The binder, an antibody Fv, covered a patch on an NlpC/P60 domain-containing protein from Micrococcaceae, made up of the N-terminal helix, the loop after it, and a second loop leading into a strand. All structures and binding outcomes were predicted in silico from a model's assessment of the interface, not measured.

Target: MLAAAYGQLGMTQDCTVLVERALGAAGKPVGDLGPRQFLNHGTVVGDPQPGDMVVQSGHVGIYAGNGQVISSGMNGANQTVVHPLSWLTATGGVTFVRA

Starting Fv: VH: EVQLQESGAELVRPGTSVKMSCKAAGYTFTSYSIGWVKQRPGHGLEWIGDIVPEVGVTNYNEKFKGKATLTADTSSSTAYMQLSSLTSEDSALYYCARLRVLGVVYFDYWGQGTLVTVSA VL: DIVMTQSPASLSASVGETVTITCRASENIDGFLTWYQQKQGKSPQLLVYNADELEEGVPSRFSGSGSGTQFSLKINSLQPEDFGSYYCQHMYNLPRTFGTGTKLEIK

The two are predicted to dock like this:
Amino acid sequence: MLAAAYGQLGMTQDCTVLVERALGAAGKPVGDLGPRQFLNHGTVVGDPQPGDMVVQSGHVGIYAGNGQVISSGMNGANQTVVHPLSWLTATGGVTFVRA
Amino acid sequence: EVQLQESGAELVRPGTSVKMSCKAAGYTFTSYSIGWVKQRPGHGLEWIGDIVPEVGVTNYNEKFKGKATLTADTSSSTAYMQLSSLTSEDSALYYCARLRVLGVVYFDYWGQGTLVTVSA
Amino acid sequence: DIVMTQSPASLSASVGETVTITCRASENIDGFLTWYQQKQGKSPQLLVYNADELEEGVPSRFSGSGSGTQFSLKINSLQPEDFGSYYCQHMYNLPRTFGTGTKLEIK
């Protein structure tokens, strides 16, 4: 999960495509999913670890540790970047899912 | 201040390999990627690849797969590029550059370049 | 691969003139375009990222514009220190290809 997310930095894609590619690289291929559907592709966890999915109703990313997330769609465009978790929690609650 | 110090010029024979270094200073090495760029007169700038030092993840330009190998040593804050099976086409100036990935992706600081000359 | 083509390949201009350099992408790159300046014998230096965001410390006479496939770098009131080569690069996908370059010479 985590290595695959880092390998996509600077790629332009929808937030779901980033996580779908990361799941595929981890041997857990999925189809075209909406953000909330990632809740069904692992175990909900209370304390996130690097590589866990960070799920919102309209967004999904990959937790990188130390309060940082790898996501597409968070810089005013669809570029894959590292950003603070606070960018997501400012818009609503998040759910961490371990694939 | 951010500094990328590259290793010295190399004069090498065809068919050999060369390994050059890029030592980073003045920032948290594991918070940025390192890219490598080739420059030859008449060919402009060519992106070779990047490495994410924290996890060792690499991306290569397909043109340089099998030619270039990128590694990093986080304990010494140093990135490396090895070029194999050298030919005259590999004679060039090679830059390392810091790739910002926080919030936006671009190269912000460049090393001084390593000149490689491949001569029979 | 996205091909980046710069125009003109070379340009001569006098101090005080305004010049414009263009960069064309073979495919849409949104606004993910970077401009670099390379003075003779030196490393490239970042001027502009995201098409129009000026890097800290870069003089305000430099400005970037464009989106999609067509981009421009404008230098108002050209100074002697502005001569050298200029390169664009896209950051939209991989590989991260550079433009063909524009050499700016002072008359």

Numbering is sequential along each chain, not an antibody scheme. Initially, heavy-chain CDR-H2 lay against target Tyr6, CDR-H3 paired with the backbone of target Val82, and the light chain met target Leu9, Thr12, Ala77 and Gln79. Each mutant was made from and compared with the reference, the best design up to that point.

## Mutant 1

Heavy-chain p.Val101Gly + p.Gly103Phe scored far below the reference, with no reliable pose. Val101 had packed against target Leu9 and Val82, both positions had hydrogen-bonded backbone to backbone with Val82, and Gly103 had also bonded to target Asn75. Lost packing or crowding by the new ring could each explain the result.

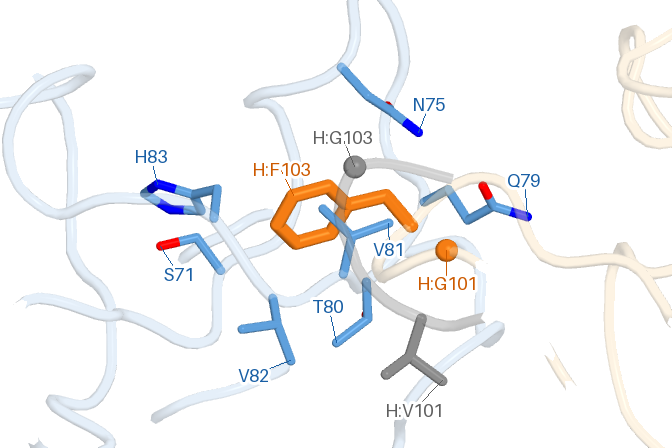
Heavy-chain p.Val101Gly + p.Gly103Phe overlaid on the earlier pose near target Asn75 and Val82, with old side chains gray, new ones orange and target residues blue. Each close-up shows one of several predicted models, with close polar atoms joined by dashes; some don't hold up in repeat predictions, and the text doesn't count them.

## Mutant 2

Predicted binding was improved by heavy-chain p.Val104Phe + light-chain p.Met91Phe, and both were carried forward. Val104 had only grazed target Asn75, Gln79 and Val81, whereas Phe104 packed against Asn75, plausibly thanks to its broad ring. Light-chain position 91 kept its backbone hydrogen bond to target Gln79. Their separate contributions were not resolved.

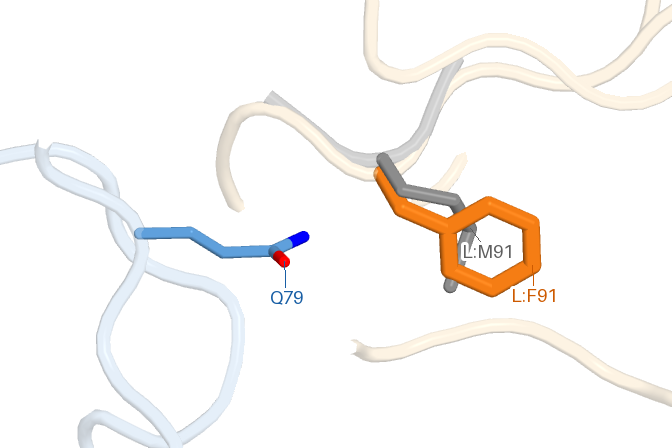
Light-chain p.Met91Phe beside target Gln79.

## Mutant 3

Heavy-chain p.Val52Ile + light-chain p.Phe32Lys was predicted to be strongly deleterious, and the complex could not be placed with confidence. Val52 had rested on target Tyr6, and Phe32 on target Ala77 and Gln79. Trading an aromatic face for a flexible, charged side chain was the more drastic change, though isoleucine's extra bulk may also have mattered.

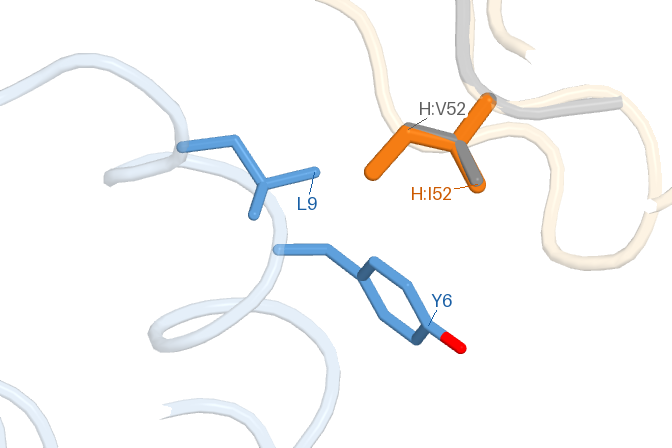
Heavy-chain p.Val52Ile overlaid on the earlier pose near target Tyr6 and Leu9.

## Mutant 4

Light-chain p.Leu94Phe scored above the reference and replaced it. Both side chains packed against target Met11 from CDR-L3. Methionine often associates well with aromatic rings, so the gain may have come from a better version of the same contact.

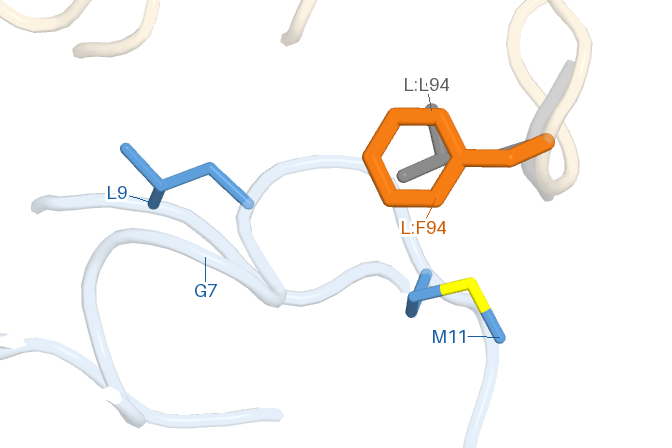
Light-chain p.Leu94Phe with target Gly7, Leu9 and Met11.

## Mutant 5

Heavy-chain p.Phe104Val + p.Val105His was computed to be highly unfavorable, leaving the pose uncertain. Phe104 had covered target Asn75, while Val105 had packed against target Gly10 and Gln79 and bonded to Gln79 through its backbone. Because the starting design had docked with Val104, the larger, polar histidine was the likelier cause.

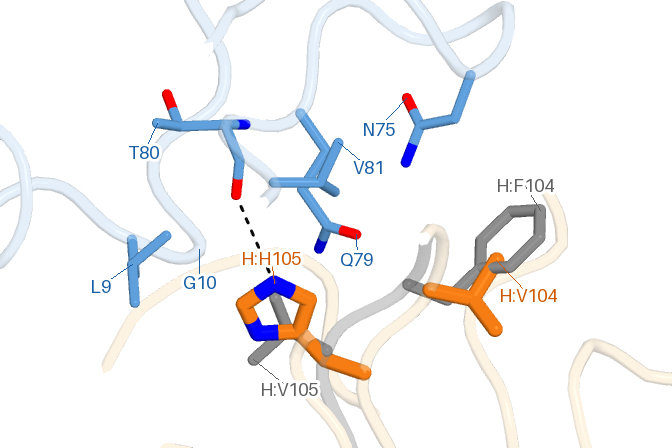
Heavy-chain p.Phe104Val + p.Val105His near target Gly10, Asn75 and Gln79.

## Mutant 6

With light-chain p.Phe32Trp + p.Arg96Tyr, predicted binding was greatly reduced and no dependable pose emerged. Arg96 had hydrogen-bonded to the backbone of target Leu9, an interaction tyrosine would struggle to reproduce with its different shape. Tryptophan may also have been too large for the place Phe32 occupied against target Ala77 and Gln79.

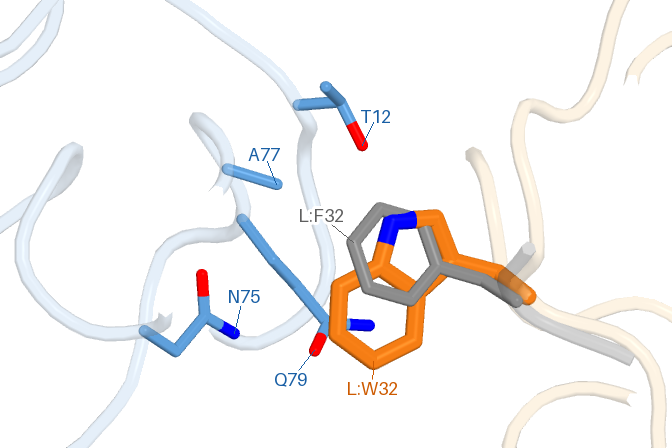
Light-chain p.Phe32Trp overlaid on the earlier pose near target Thr12, Ala77 and Gln79.

## Mutant 7

Heavy-chain p.Ser33Val + p.Leu102Ile was predicted to be beneficial and became the reference. Val33, in CDR-H1, brushed target Leu9 where serine had made no stable contact, while Ile102 touched target Val82 more lightly than leucine had.

These faint contacts hardly explained the gain, but CDR-H2 also shifted. Heavy-chain Glu54 now packed against target Tyr6, and Val55 against target Leu2 and Ala3. In exchange, heavy-chain Val57 left target Ala3, Asn59 stopped packing on target Gly7, and Val105 lost its hydrogen bond to target Gln79. A better seat on the helix was one possible explanation.

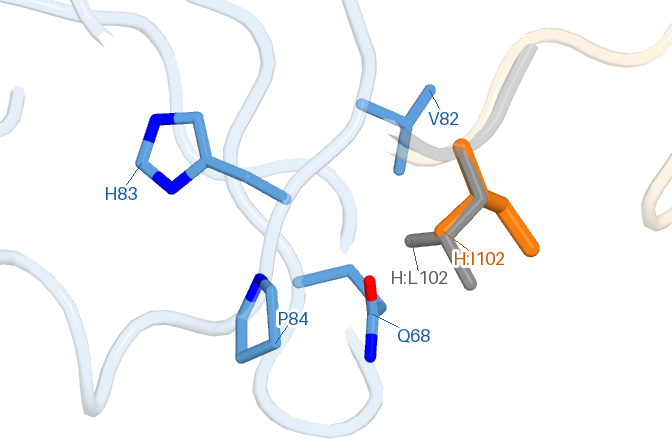
Heavy-chain p.Leu102Ile beside target Val82, His83 and Pro84.

## Mutant 8

Heavy-chain p.Val101Lys scored below the reference. Lysine preserved the packing on target Leu9 and Val82 and the backbone pairing with Val82, but probably paid for bringing a charge near these nonpolar residues. Heavy-chain Val57 returned to target Ala3, and the recently gained helix contacts of Glu54 and Val55 disappeared.

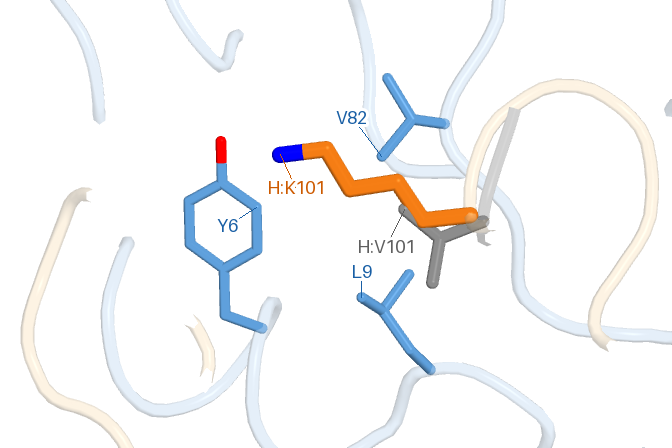
Heavy-chain p.Val101Lys with target Tyr6, Leu9 and Val82.

## Mutant 9

Light-chain p.Phe91Thr was computed to be unfavorable. The backbone hydrogen bond to target Gln79 survived, but light-chain Asn93 lost its packing on target Met11, while Phe32 gained contact with target Asn75. The large ring at 91 may have supported the surrounding loops in a way that threonine could not.

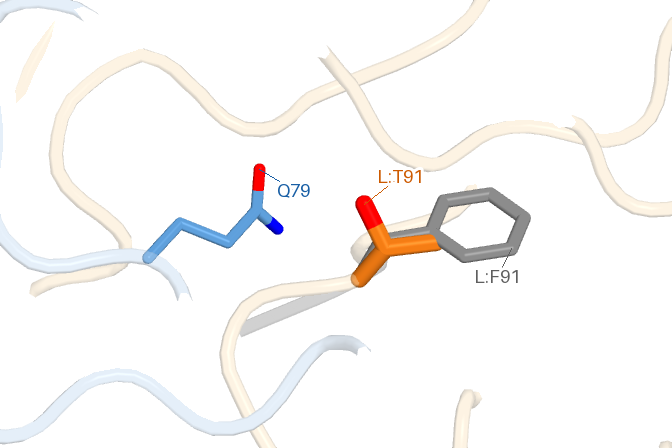
Light-chain p.Phe91Thr beside target Gln79.

## Mutant 10

Predicted binding was sharply reduced by light-chain p.Tyr92Pro + p.Phe94Met. Proline retained packing and backbone pairing with target Thr12, but lost the bond from its backbone to the threonine side chain. Met94 only skimmed target Leu9 and Met11, where phenylalanine had packed against Met11. Light-chain Phe32 picked up Thr12, and CDR-H2 shifted as in mutant 8. Either substitution could have loosened the grip on this target loop.

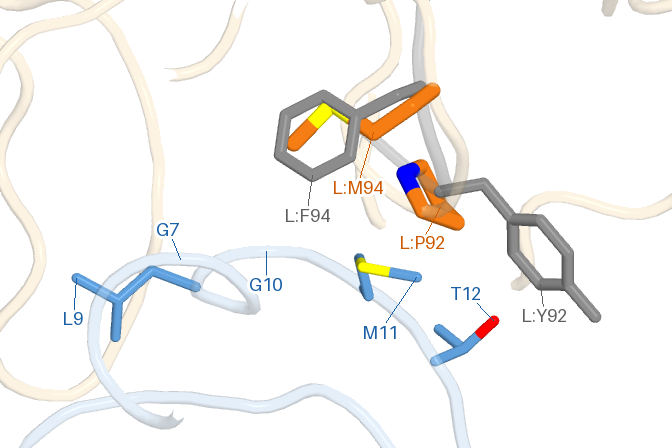
Light-chain p.Tyr92Pro + p.Phe94Met with target Leu9, Met11 and Thr12.

## Mutant 11

Heavy-chain p.Val52Ala + light-chain p.Tyr92Phe left predicted binding essentially unchanged, and the reference was retained. Ala52 still packed against target Tyr6, and Phe92 kept all of tyrosine's interactions with target Thr12. Unless opposing effects cancelled, neither valine's extra bulk nor tyrosine's hydroxyl contributed much.

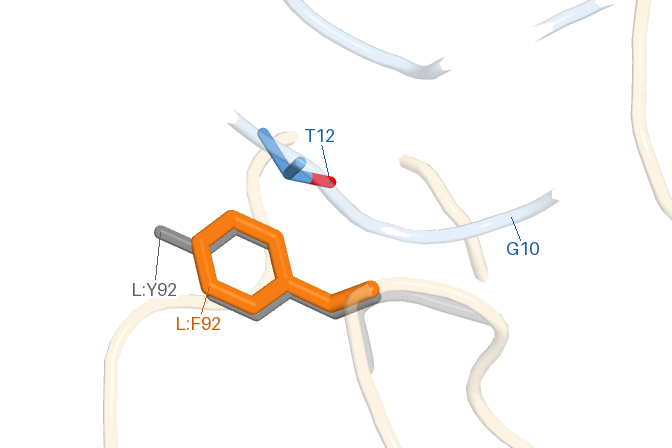
Light-chain p.Tyr92Phe with target Gly10 and Thr12.

## Mutant 12

Heavy-chain p.Asn59Tyr was predicted to be markedly deleterious. The asparagine side chain had hydrogen-bonded to the backbone of target Gly7, whereas tyrosine merely packed there. Heavy-chain Glu54 also came off target Tyr6, and Val55 off target Leu2 and Ala3. The small amide apparently helped to anchor CDR-H2 on the helix.

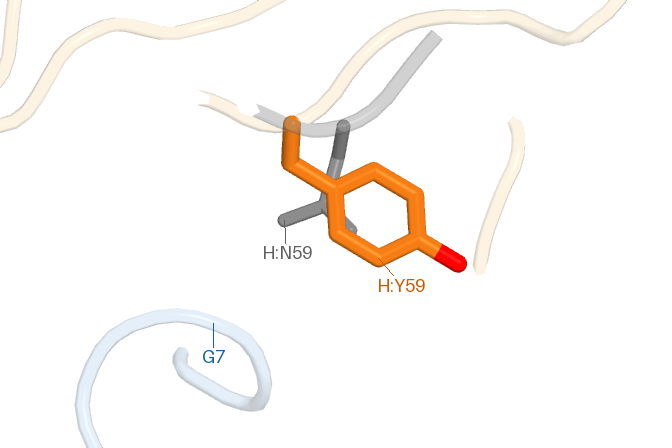
Heavy-chain p.Asn59Tyr beside target Gly7.

## Mutant 13

Light-chain p.Phe32Asn + p.Tyr92Gln scored far below the reference. Asn32 exchanged packing on target Ala77 and Gln79 for hydrogen bonds to target Thr12, Gln79 and the Gly10 backbone. Gln92 bonded to the Thr12 backbone through its side chain but lost tyrosine's packing and backbone-mediated bonds.

Heavy-chain Val105 regained its bond to Gln79 and reached target Leu9, and light-chain Asp30 met Thr12, while CDR-H2 again lost helix contacts. The new hydrogen bonds, which must compete with water, seemed a poor trade for aromatic packing.

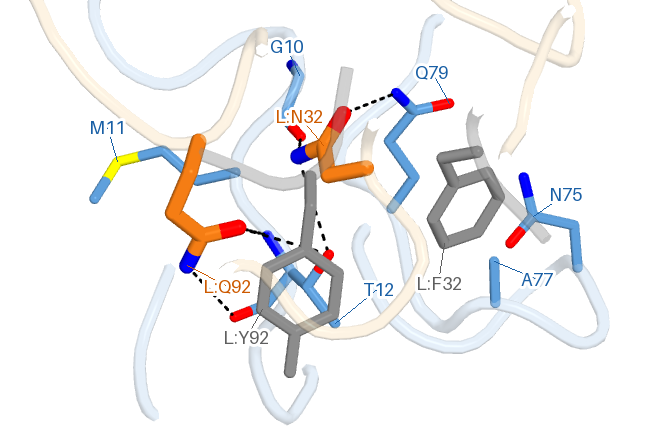
Light-chain p.Phe32Asn + p.Tyr92Gln with target Gly10, Thr12, Ala77 and Gln79.

## Mutant 14

Heavy-chain p.Asn59Asp + light-chain p.Phe32Asn was computed to be very unfavorable. Asp59 packed against target Gly7 without the hydrogen bond, consistent with a carboxylate being unable to donate to a backbone carbonyl. Asn32 formed the same polar bonds as in mutant 13 and packed on target Gln79, but not Ala77, which light-chain Asn50 now contacted. Heavy-chain Val105 bonded to Gln79 again, and CDR-H2 shifted as in mutant 8. The loss could not be divided between the two substitutions.

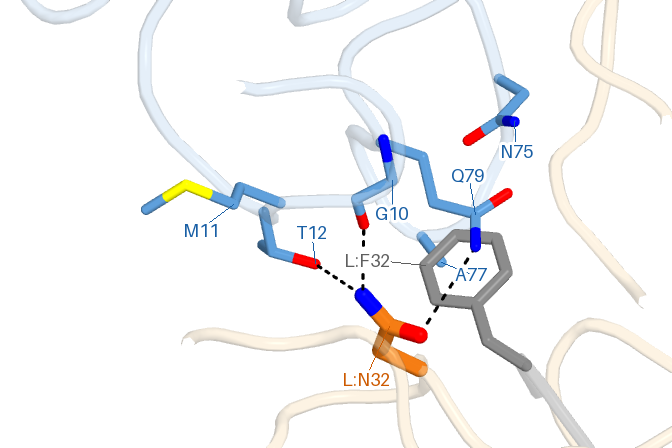
Light-chain p.Phe32Asn with target Gly10, Thr12, Ala77 and Gln79.

## Mutant 15

Light-chain p.Arg96Ile greatly reduced predicted binding and gave no trustworthy pose. Isoleucine's short, nonpolar side chain could not replace arginine's hydrogen bond to the backbone of target Leu9. Losing arginine was therefore damaging by itself, and may have been enough to explain mutant 6.

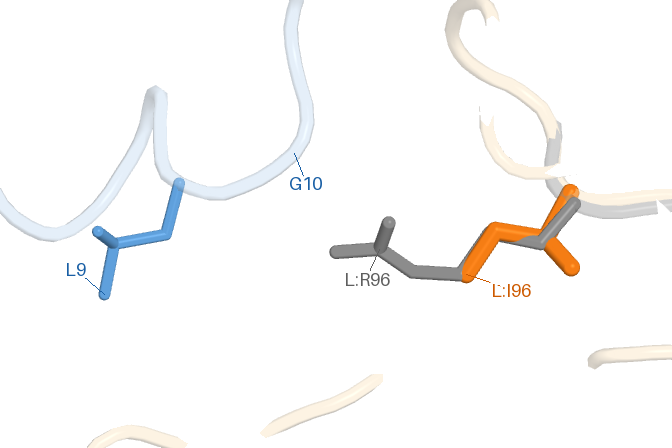
Light-chain p.Arg96Ile overlaid on the earlier pose near target Leu9 and Gly10.

## Mutant 16

Heavy-chain p.Glu54Met + light-chain p.Tyr92Arg scored below the reference. Met54 still packed against target Tyr6, and Arg92 kept the packing and hydrogen bonds at target Thr12. The only contact lost was between light-chain Asn93 and target Met11, so the reason for the decline remained unclear.

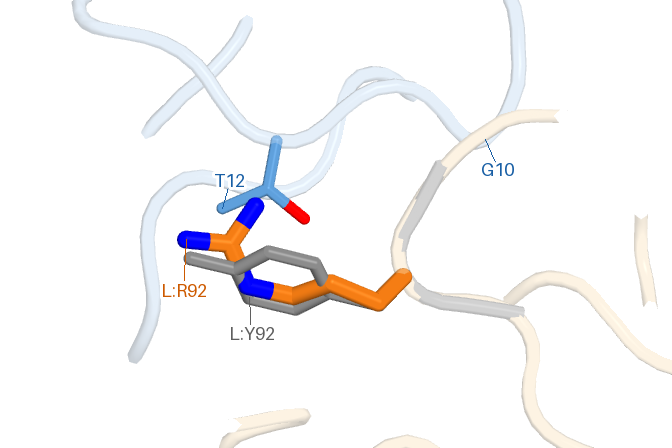
Light-chain p.Tyr92Arg with target Gly10 and Thr12.

## Mutant 17

Light-chain p.Asp30Trp was predicted to be deleterious. Aspartate had lain at the edge of the interface, scarcely reaching target Thr12. Tryptophan packed against target Ala77, and light-chain Phe32 gained contact with Thr12. The added contacts did not account for the result, although a partly exposed indole may have carried a cost.

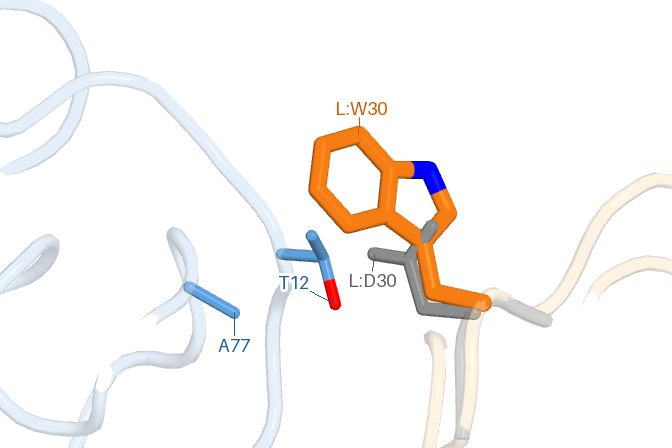
Light-chain p.Asp30Trp with target Thr12 and Ala77.

## The resulting design

Mutant 7 was the best design overall and scored far above the starting Fv, with a confidently predicted interface. It carried heavy-chain p.Ser33Val + p.Leu102Ile + p.Val104Phe and light-chain p.Met91Phe + p.Leu94Phe.

Final Fv: VH: EVQLQESGAELVRPGTSVKMSCKAAGYTFTSYVIGWVKQRPGHGLEWIGDIVPEVGVTNYNEKFKGKATLTADTSSSTAYMQLSSLTSEDSALYYCARLRVIGFVYFDYWGQGTLVTVSA VL: DIVMTQSPASLSASVGETVTITCRASENIDGFLTWYQQKQGKSPQLLVYNADELEEGVPSRFSGSGSGTQFSLKINSLQPEDFGSYYCQHFYNFPRTFGTGTKLEIK

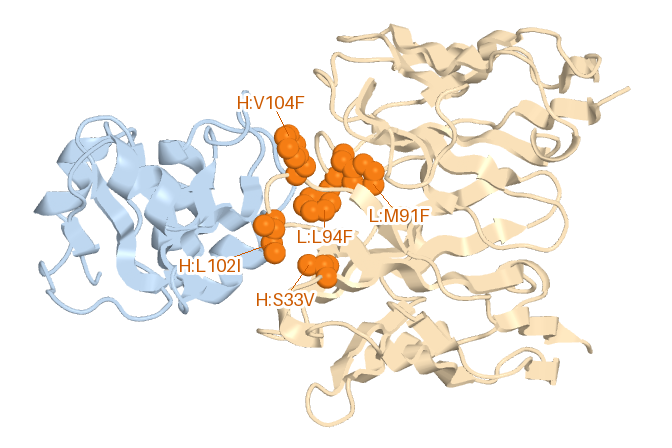
The final complex, with the target pale blue, the binder pale orange and side chains that differ from the start as orange spheres.

The predictions favored side chains that donate hydrogen bonds to the target's backbone: heavy-chain Asn59 at target Gly7 and light-chain Arg96 at target Leu9. They also favored a compact, nonpolar heavy-chain Val101 against target Leu9 and Val82. Heavy-chain Gly103, paired with the Val82 backbone, and Val105, against target Gly10 and Gln79, appeared best left small, though each was changed only in combination.

Along the target's loops, the preference was aromatic. Light-chain Phe94 against target Met11 and Phe91 near target Gln79 were each supported by single substitutions. Evidence for light-chain Phe32 at target Ala77 and Gln79, light-chain Tyr92 or Phe92 at target Thr12, and heavy-chain Phe104 at target Asn75 came from pairs. On the helix, the best design placed the CDR-H2 valines and Glu54 around target Tyr6, with Val55 reaching Leu2 and Ala3.

The predictions argued against removing either donor, putting lysine at heavy-chain 101, exchanging aromatic packing for polar contacts, or adding tryptophan at light-chain 30 simply to cover more surface.